User: The target is a Fis family transcriptional regulator from Burkholderiaceae.

Target sequence: MTRDMLLPLPATIWRRRSLEHHLALAALRSGNCNIELIGRLFRTVYLAYFIHETLSARRSLRPFLICEAALHAIAACIKAAGDWSLSEADGRALEHVLSLHDEQLSTLPSHRIAQADEQLNIFLATDALSPIAPDDDHDT

Starting minibinder sequence: MVRRLARLLRAAFEKSGRFSPDQIDELVDDTADLLSERPDLFYKNPDDEDDKSPSNQDDIPAIISMVLAWGERNL

A model of the two together, with the target as the first chain:
């Protein structure tokens, strides 16, 4: 582990990534949709999820689940050549997760981002449908 | 379309009065570079040579609004 991995990403790097995923959401809200755009948003949501899982005592996974469901629904519509829409609630959930990810990128040591990116790549190499664990309410 | 977006972004940032000329140059350049490198952010079918309809400019106001808000948050 190099010393640079103990620091957050350089501001030029994380700001560029932040602008990129916020542009992707703006494009989606404007009615632009293609499978590459949806894939880009999936990667951002899942990366934010993997980082979230490495850092916290359990917090709500609901924002990630909402975003995942919205993106799956839109992807299914694209594959069926059908109409799709993004609800205001789903758009707010996506913006919330993207803003959470901005905080992650700007404040966390870069090795945590790299670890989460590795976890995302491992997931993408599998046939699994989702990396997000189901609600853990076995104790209730 | 990228050059047209860049002119409109610059005009919007200048009209807002919230950014220095250097910040405006950086924001415009970064946004234009991203859209040039990531055509999927703006075109419905970036790999389909037969579908050129994404040159519709209805997305420009949304892009401008988002980049202004992003700049206020990060600059």
């Amino acid at each position: 582990m190099t010393r640079d991995m103990l620091l957050p990403l350089p501001a030029t790097i994380w700001r560029r990534r932040s602008l990129e995923h916020h542009l992707a959401l703006a494009a989606l809200r404007s009615g632009n949709c293609n499978i590459e755009l949806i894939g880009r948003l999936f990667r951002t949501v899942y990366l934010a999820y993997f980082i979230h899982e490495t850092l916290s005592a359990r917090r709500s996974l609901r924002p990630f689940l909402i975003c995942e469901a919205a993106l799956h629904a839109i992807a299914a519509c694209i594959k069926a050549a059908g109409d799709w829409s993004l609800s205001e609630a789903d758009g707010r959930a996506l913006e919330h997760v993207l803003s959470l990810h901005d905080e992650q990128l700007s404040t966390l040591p870069s090795h945590r981002i790299a670890q989460a990116d590795e976890q995302l790549n491992i997931f993408l190499a599998t046939d699994a449908l989702s990396p997000i664990a189901p609600d853990d309410d076995h104790d209730t | 379309m990228v050059r047209r977006l860049a002119r409109l972004l610059r005009a919007a940032f200048e009209k807002s009065g919230r950014f220095s000329p250097d910040q405006i140059d950086e924001l415009v350049d970064d946004t234009a570079d991203l859209l040039s490198e990531r055509p999927d952010l703006f075109y419905k079918n970036p790999d389909d040579e037969d579908d050129k309809s994404p040159s519709n400019q209805d997305d420009i106001p949304a892009i401008i609004s988002m980049v202004l808000a992003w700049g206020e948050r990060n600059l």

Model: All structures and binding outcomes here are computed predictions, and none is an experimental measurement.

User: The first round mutates the binder with L34A. What happens?

Model: Binder L34, in helix 2, rests against target R16, L19, E20 and L23. With alanine there, predicted binding is reduced, so the starting design remains the parent. The variant has no reliable bound pose. Alanine is probably too short to cover the two target leucines and the neighboring side chains.

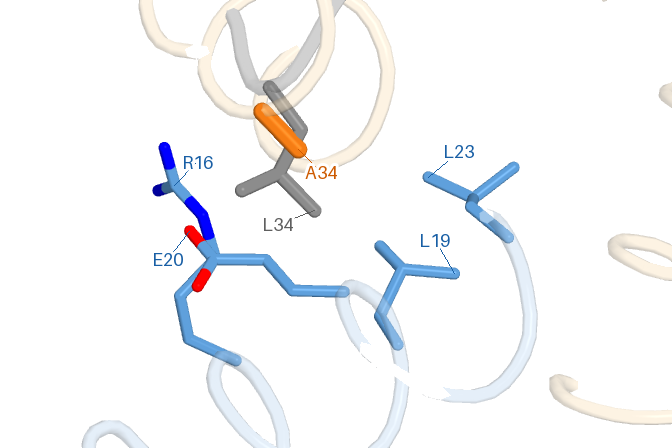
L34A near target R16, L19, E20 and L23, with the old side chain in gray, the new one in orange and target residues in blue. Here and below, any dashes link polar atoms that lie close in one sampled model; only those that persist from model to model count as bonds in the text.

User: What does D40K do?

Model: In the binder's loop, D40 forms a salt bridge with target R40, presses against the like-charged E36 and makes a backbone hydrogen bond to N34. Predicted binding is about unchanged, and the parent stays. K40 keeps only the backbone bond, while binder Y43 loses its own bond to target N34. Reversing the charge may remove a repulsion and an attraction of similar weight.

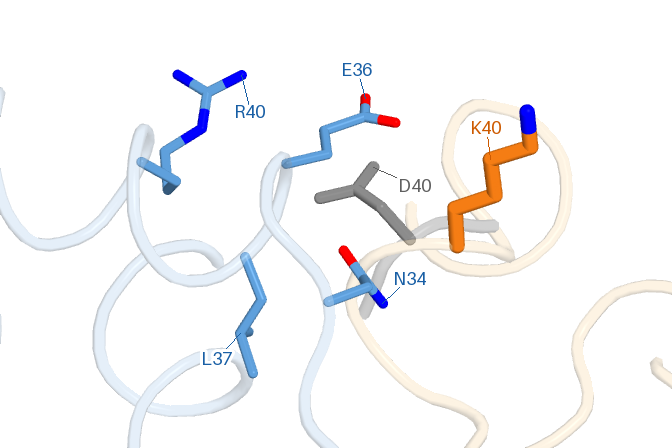
D40K with target N34, E36, L37 and R40.

User: And R73Q, in helix 3?

Model: Binder R73 hydrogen-bonds to target H22 and pairs with the charge of D102. The predicted effect is negative, and the mutation is dropped. The complex is too uncertain to assign new contacts, but neutral glutamine cannot form a salt bridge, which may account for the loss.

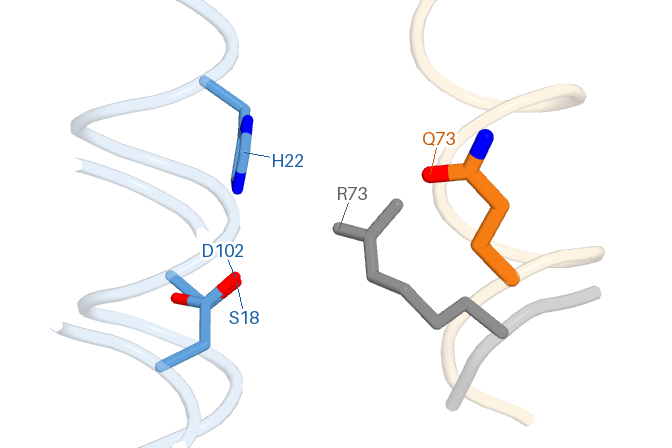
R73Q beside target S18, H22 and D102.

User: How does L35F fare?

Model: L35, in binder helix 2, has no consistent contact with the target in this parent. Phenylalanine reduces predicted binding, so leucine stays. No dependable pose emerges, and contacts do not explain the result. Possibly the rigid ring fits poorly in the space leucine occupies.

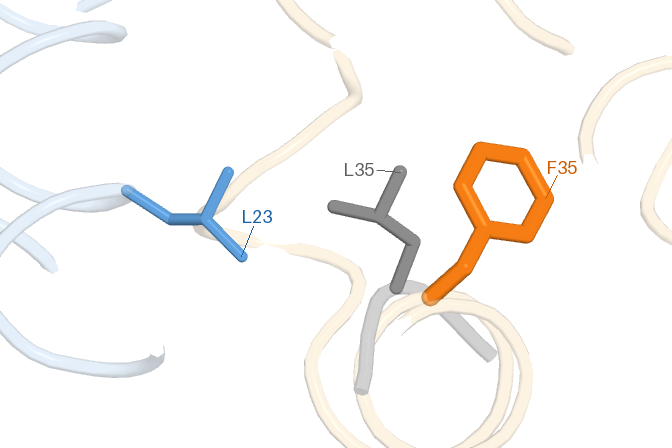
L35F and target L23.

User: What about M66L?

Model: From binder helix 3, M66 lies across target H22, L23 and A26. Predicted binding is reduced, and the parent is kept. The variant cannot be placed on the target with confidence. Since leucine is also hydrophobic, the site may depend on the reach and flexibility of methionine's unbranched chain.

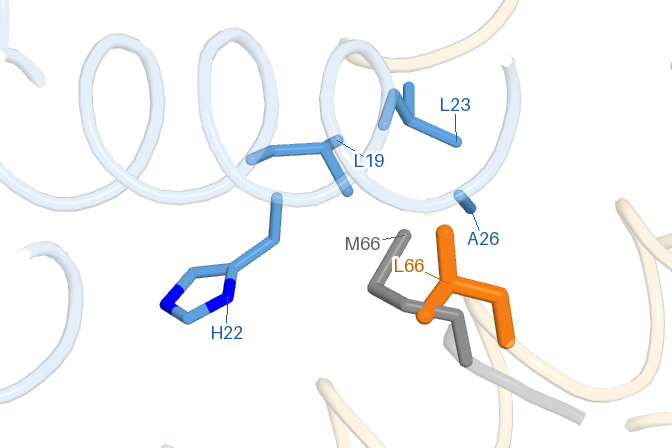
M66L among target L19, H22, L23 and A26.

User: The next round is L41V. What changes?

Model: Binder loop residue L41 touches target L23 and A24. The predicted effect is roughly neutral, and the mutation is not carried forward. V41 touches target L37 instead, binder F42 takes over the contact with A24, and binder K44 reaches target N32. The salt bridges from binder R38 and D40 disappear. The loop seems to rearrange, with gains offsetting losses.

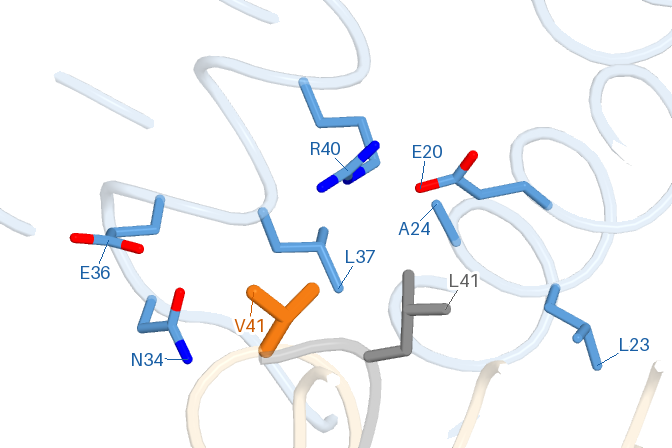
L41V with target E20, L23, A24, N34, E36, L37 and R40.

User: What if binder position 73 becomes aromatic, with R73W?

Model: This replaces the arginine that bonds to target H22 and D102. Predicted binding is reduced, so R73 is retained. There is no trustworthy pose to inspect. Glutamine and tryptophan differ greatly in size but both lack a positive charge, which suggests that charge matters here in this parent.

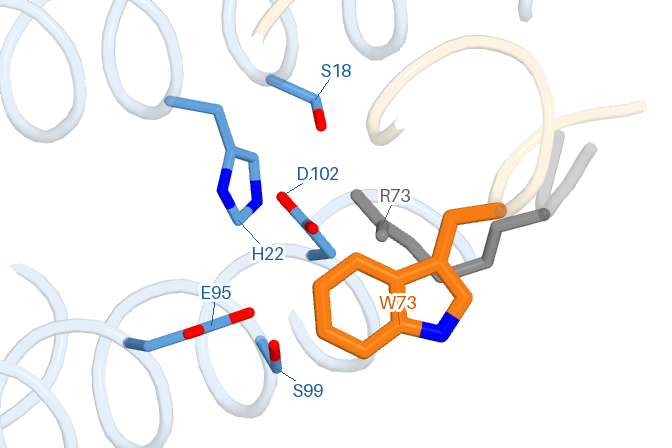
R73W laid onto the parent's pose, near target S18, H22, E95, S99 and D102.

User: How about W70Y?

Model: W70, in binder helix 3, nestles against target R15, S18, L19 and H22, and hydrogen-bonds to S18. Tyrosine has a negative predicted effect and is set aside. Its contacts are unclear because the binder's placement is uncertain. The smaller ring probably cannot reproduce both the broad surface of the indole and its hydrogen bond geometry.

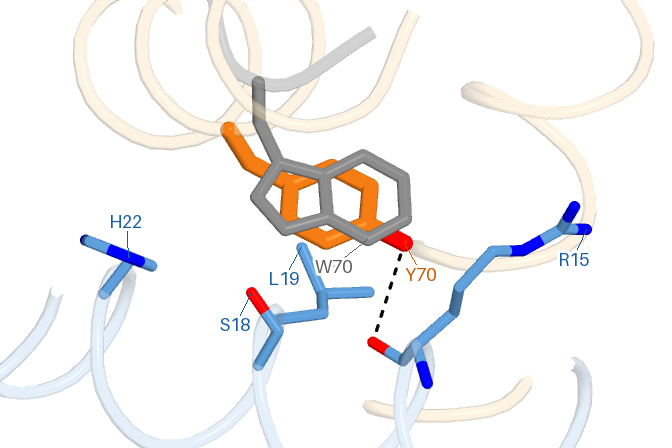
W70Y with target R15, S18, L19 and H22.

User: What comes of Y43F?

Model: Y43, in the binder's loop, makes a backbone hydrogen bond to target N34. Predicted binding is improved, and this variant becomes the parent. F43 itself only grazes target N32. Elsewhere, binder D33 gains a salt bridge to target R16, binder L35 meets target L23, and binder R38 switches from target E20 to E36. Binder D40 loses its contacts with target E36 and R40. Removing the hydroxyl may help indirectly, by letting the loop and helix 2 settle differently.

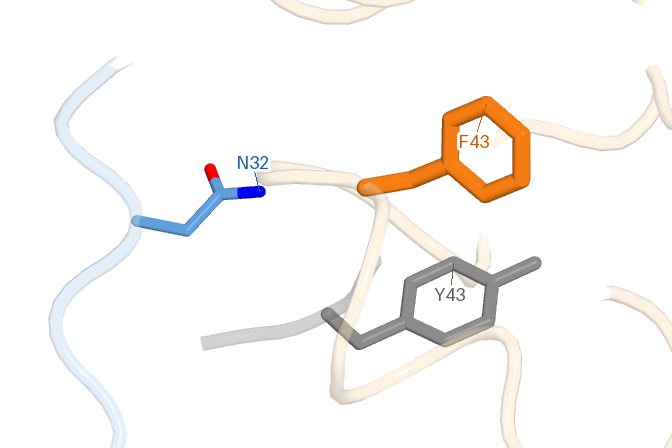
Y43F next to target N32.

User: What does F13L do on top of Y43F?

Model: F13 sits in binder helix 1, with no persistent target contact. The predicted effect is large and positive, making F13L/Y43F the parent. L13 also stays off the target, yet binder I63 now touches target L23, and binder R73 gains a salt bridge to target E95. A plausible reading is that the smaller side chain alters the binder's internal packing and presents helix 3 better.

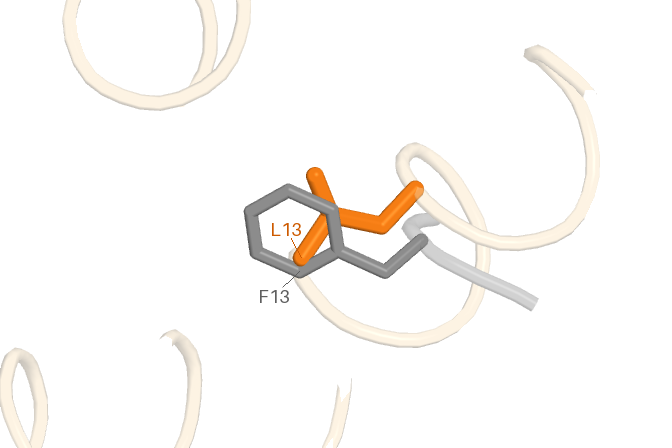
F13L, with no target residue close enough to be drawn.

User: And D58K?

Model: D58, in binder helix 3, makes no regular contact with the target. Predicted binding is essentially unchanged, so aspartate stays. K58 leans on target S30 and hydrogen-bonds to its backbone, but binder K44 loses its bond to that backbone, and binder L41 parts from target R40. One lysine appears simply to take over from another.

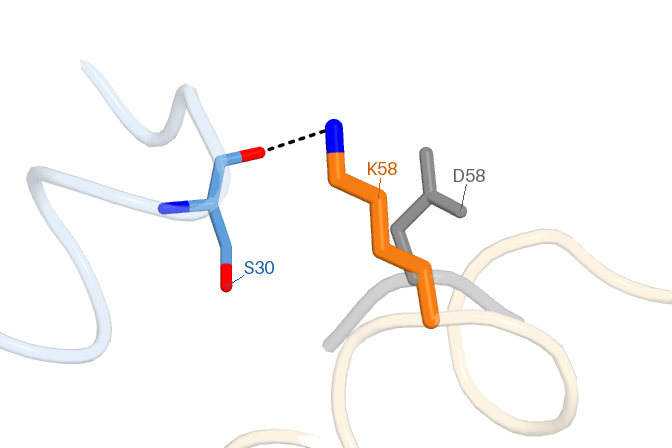
D58K beside target S30.

User: How does M66R compare with the parent?

Model: Binder M66 still covers target H22, L23 and A26. Arginine reduces predicted binding and is not kept. Of those contacts, R66 retains only A26, and it lies near the positive charge of target R29. Binder L35 and I63 both lose touch with target L23. Charge repulsion and poorer hydrophobic packing are the likely causes.

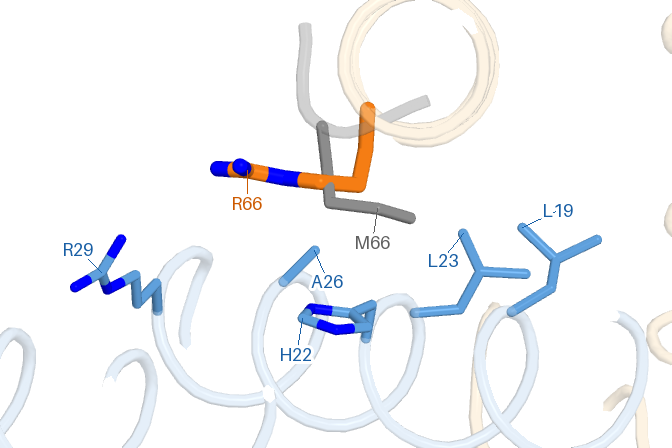
M66R with target L19, H22, L23, A26 and R29.

User: What happens with D59V?

Model: D59, in binder helix 3, just brushes target S30. The predicted effect is positive, and F13L/Y43F/D59V is the new parent. V59 sits against target A27 and S30, and binder F42 also reaches A27. Binder E26 gains a salt bridge to target R15, while binder D30 and D33 lose theirs to R16. Binder L27 also leaves target L19, and binder E37 nears the like-charged target E20. The added nonpolar contact around A27 seems to outweigh these costs.

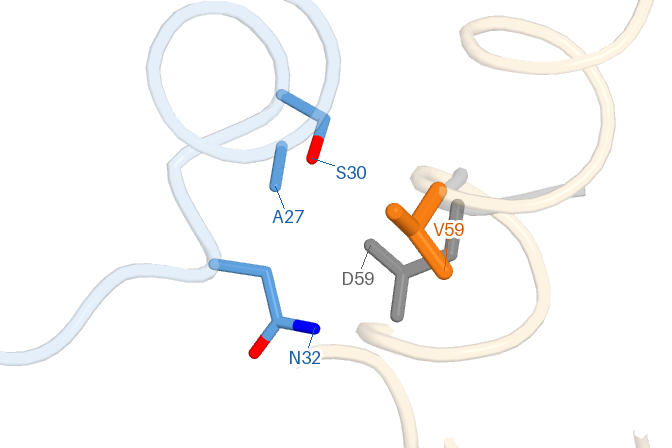
D59V near target A27, S30 and N32.

User: What is the result for L35E?

Model: In this parent, binder L35 rests on target L23. Predicted binding is sharply reduced, and the parent stands. E35 makes no lasting target contact, binder F42 loses target A27, and binder R38 comes close to the like-charged target R40. Taken with L35F, this suggests that the position needs both leucine's nonpolar character and its shape.

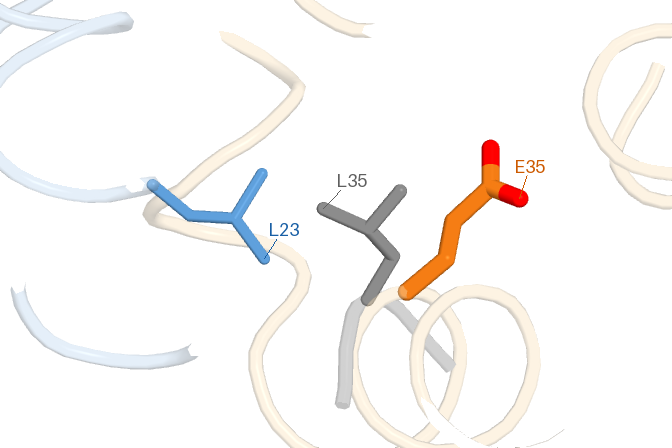
L35E and target L23.

User: And T31W, also in helix 2?

Model: Binder T31 lightly touches target L19 and L23. The mutation has a strongly negative predicted effect and is discarded. Despite its size, W31 only skims target L23. Binder L34 loses its contact with that leucine, and binder M66 loses target A26. The bulky ring probably pushes neighboring side chains away from the target.

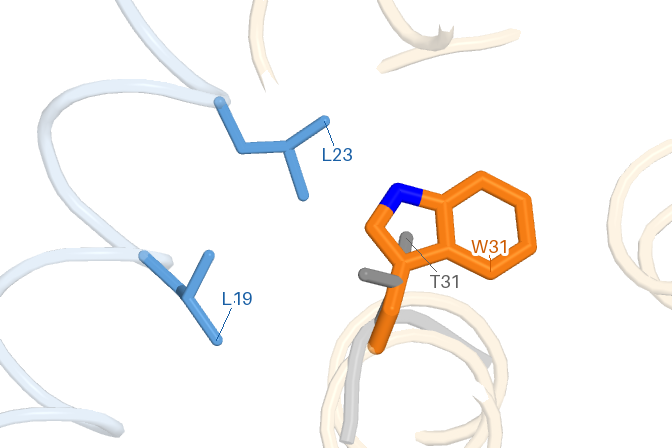
T31W with target L19 and L23.

User: What does M66Q give?

Model: The binder's methionine lies against target H22, L23 and A26, as before. Predicted binding is reduced, so M66 remains. Q66 still touches target H22 and A26 and adds a hydrogen bond to H22, but neither it nor binder L35 holds on to target L23. The binder also loses its salt bridge to target R15 and the contact from N74 to target W14. Together with M66L and M66R, this points to a need for a side chain that is both flexible and nonpolar.

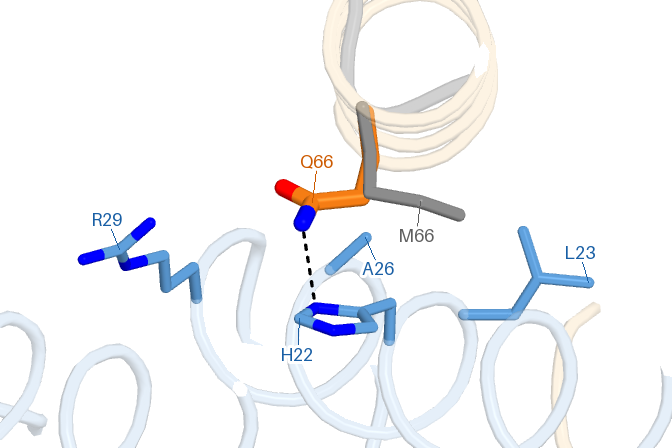
M66Q among target H22, L23, A26 and R29.

User: How does W70A turn out?

Model: Binder W70 spans target R15, S18, L19 and H22, with its hydrogen bond to S18. The predicted effect is negative, and tryptophan is kept. A70 has no stable contact with the target. Binder M66 picks up target L19, and binder D30 and D33 regain salt bridges to target R16, but these apparently cannot replace the indole.

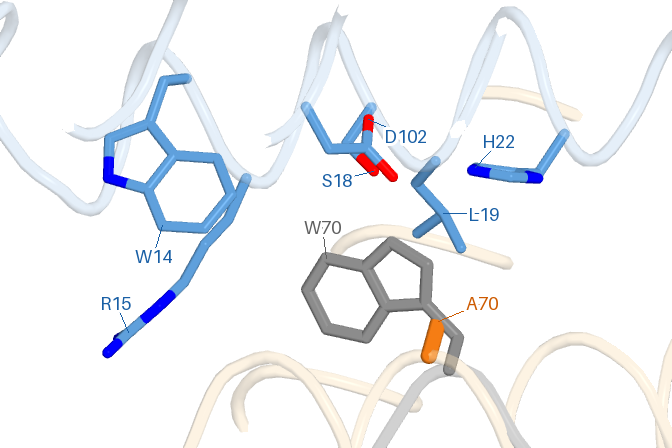
W70A with target W14, R15, S18, L19, H22 and D102.

User: Which design is best overall?

Model: It is F13L/Y43F/D59V. Its predicted binding is greatly improved over the start, and its interface is modelled with confidence.

Final sequence: MVRRLARLLRAALEKSGRFSPDQIDELVDDTADLLSERPDLFFKNPDDEDDKSPSNQDVIPAIISMVLAWGERNL

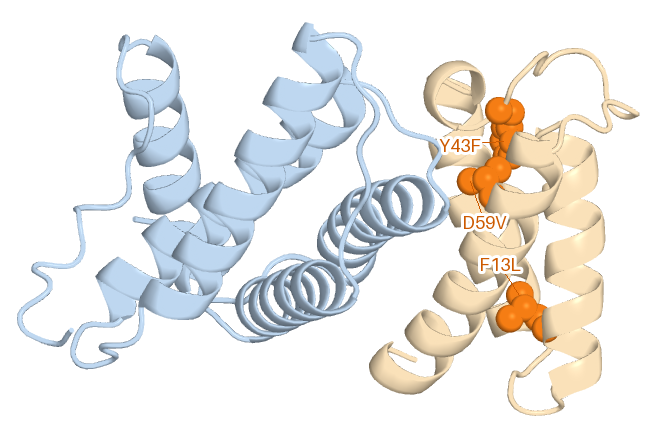
The whole final complex, with the target in pale blue, the binder in pale orange and the side chains of F13L/Y43F/D59V as orange spheres.

User: What does this target want from a binder?

Model: The predictions favor close nonpolar cover of the target helix carrying L19, H22, L23, A26 and A27. Target L23 is the hub, touched by binder L34, L35, F42, I63 and M66. Among the residues tried in the binder, leucine is preferred at 34 and 35, methionine at 66, and valine at 59, facing target A27 and S30. Position 70 favors tryptophan, which combines broad packing with a hydrogen bond to target S18. Binder L13 and F43 are favored too, probably for their influence on the binder's own shape.

Salt bridges surround this patch, linking binder E26, E37 and R38 to target R15, R16 and E36, respectively. Such pairs shift between variants and appear more exchangeable. Arginine is preferred at binder position 73 in the starting design, although it is not among the final design's main contacts. D40K, L41V and D58K are tolerated without predicted gain.

The predictions argue against shrinking binder L34 or W70, putting large rings at 31 or 35, placing a charge at 35 or 66, and swapping M66 for a branched or polar side chain. In these models, an added hydrogen bond or salt bridge does not make up for lost packing at the center of the interface.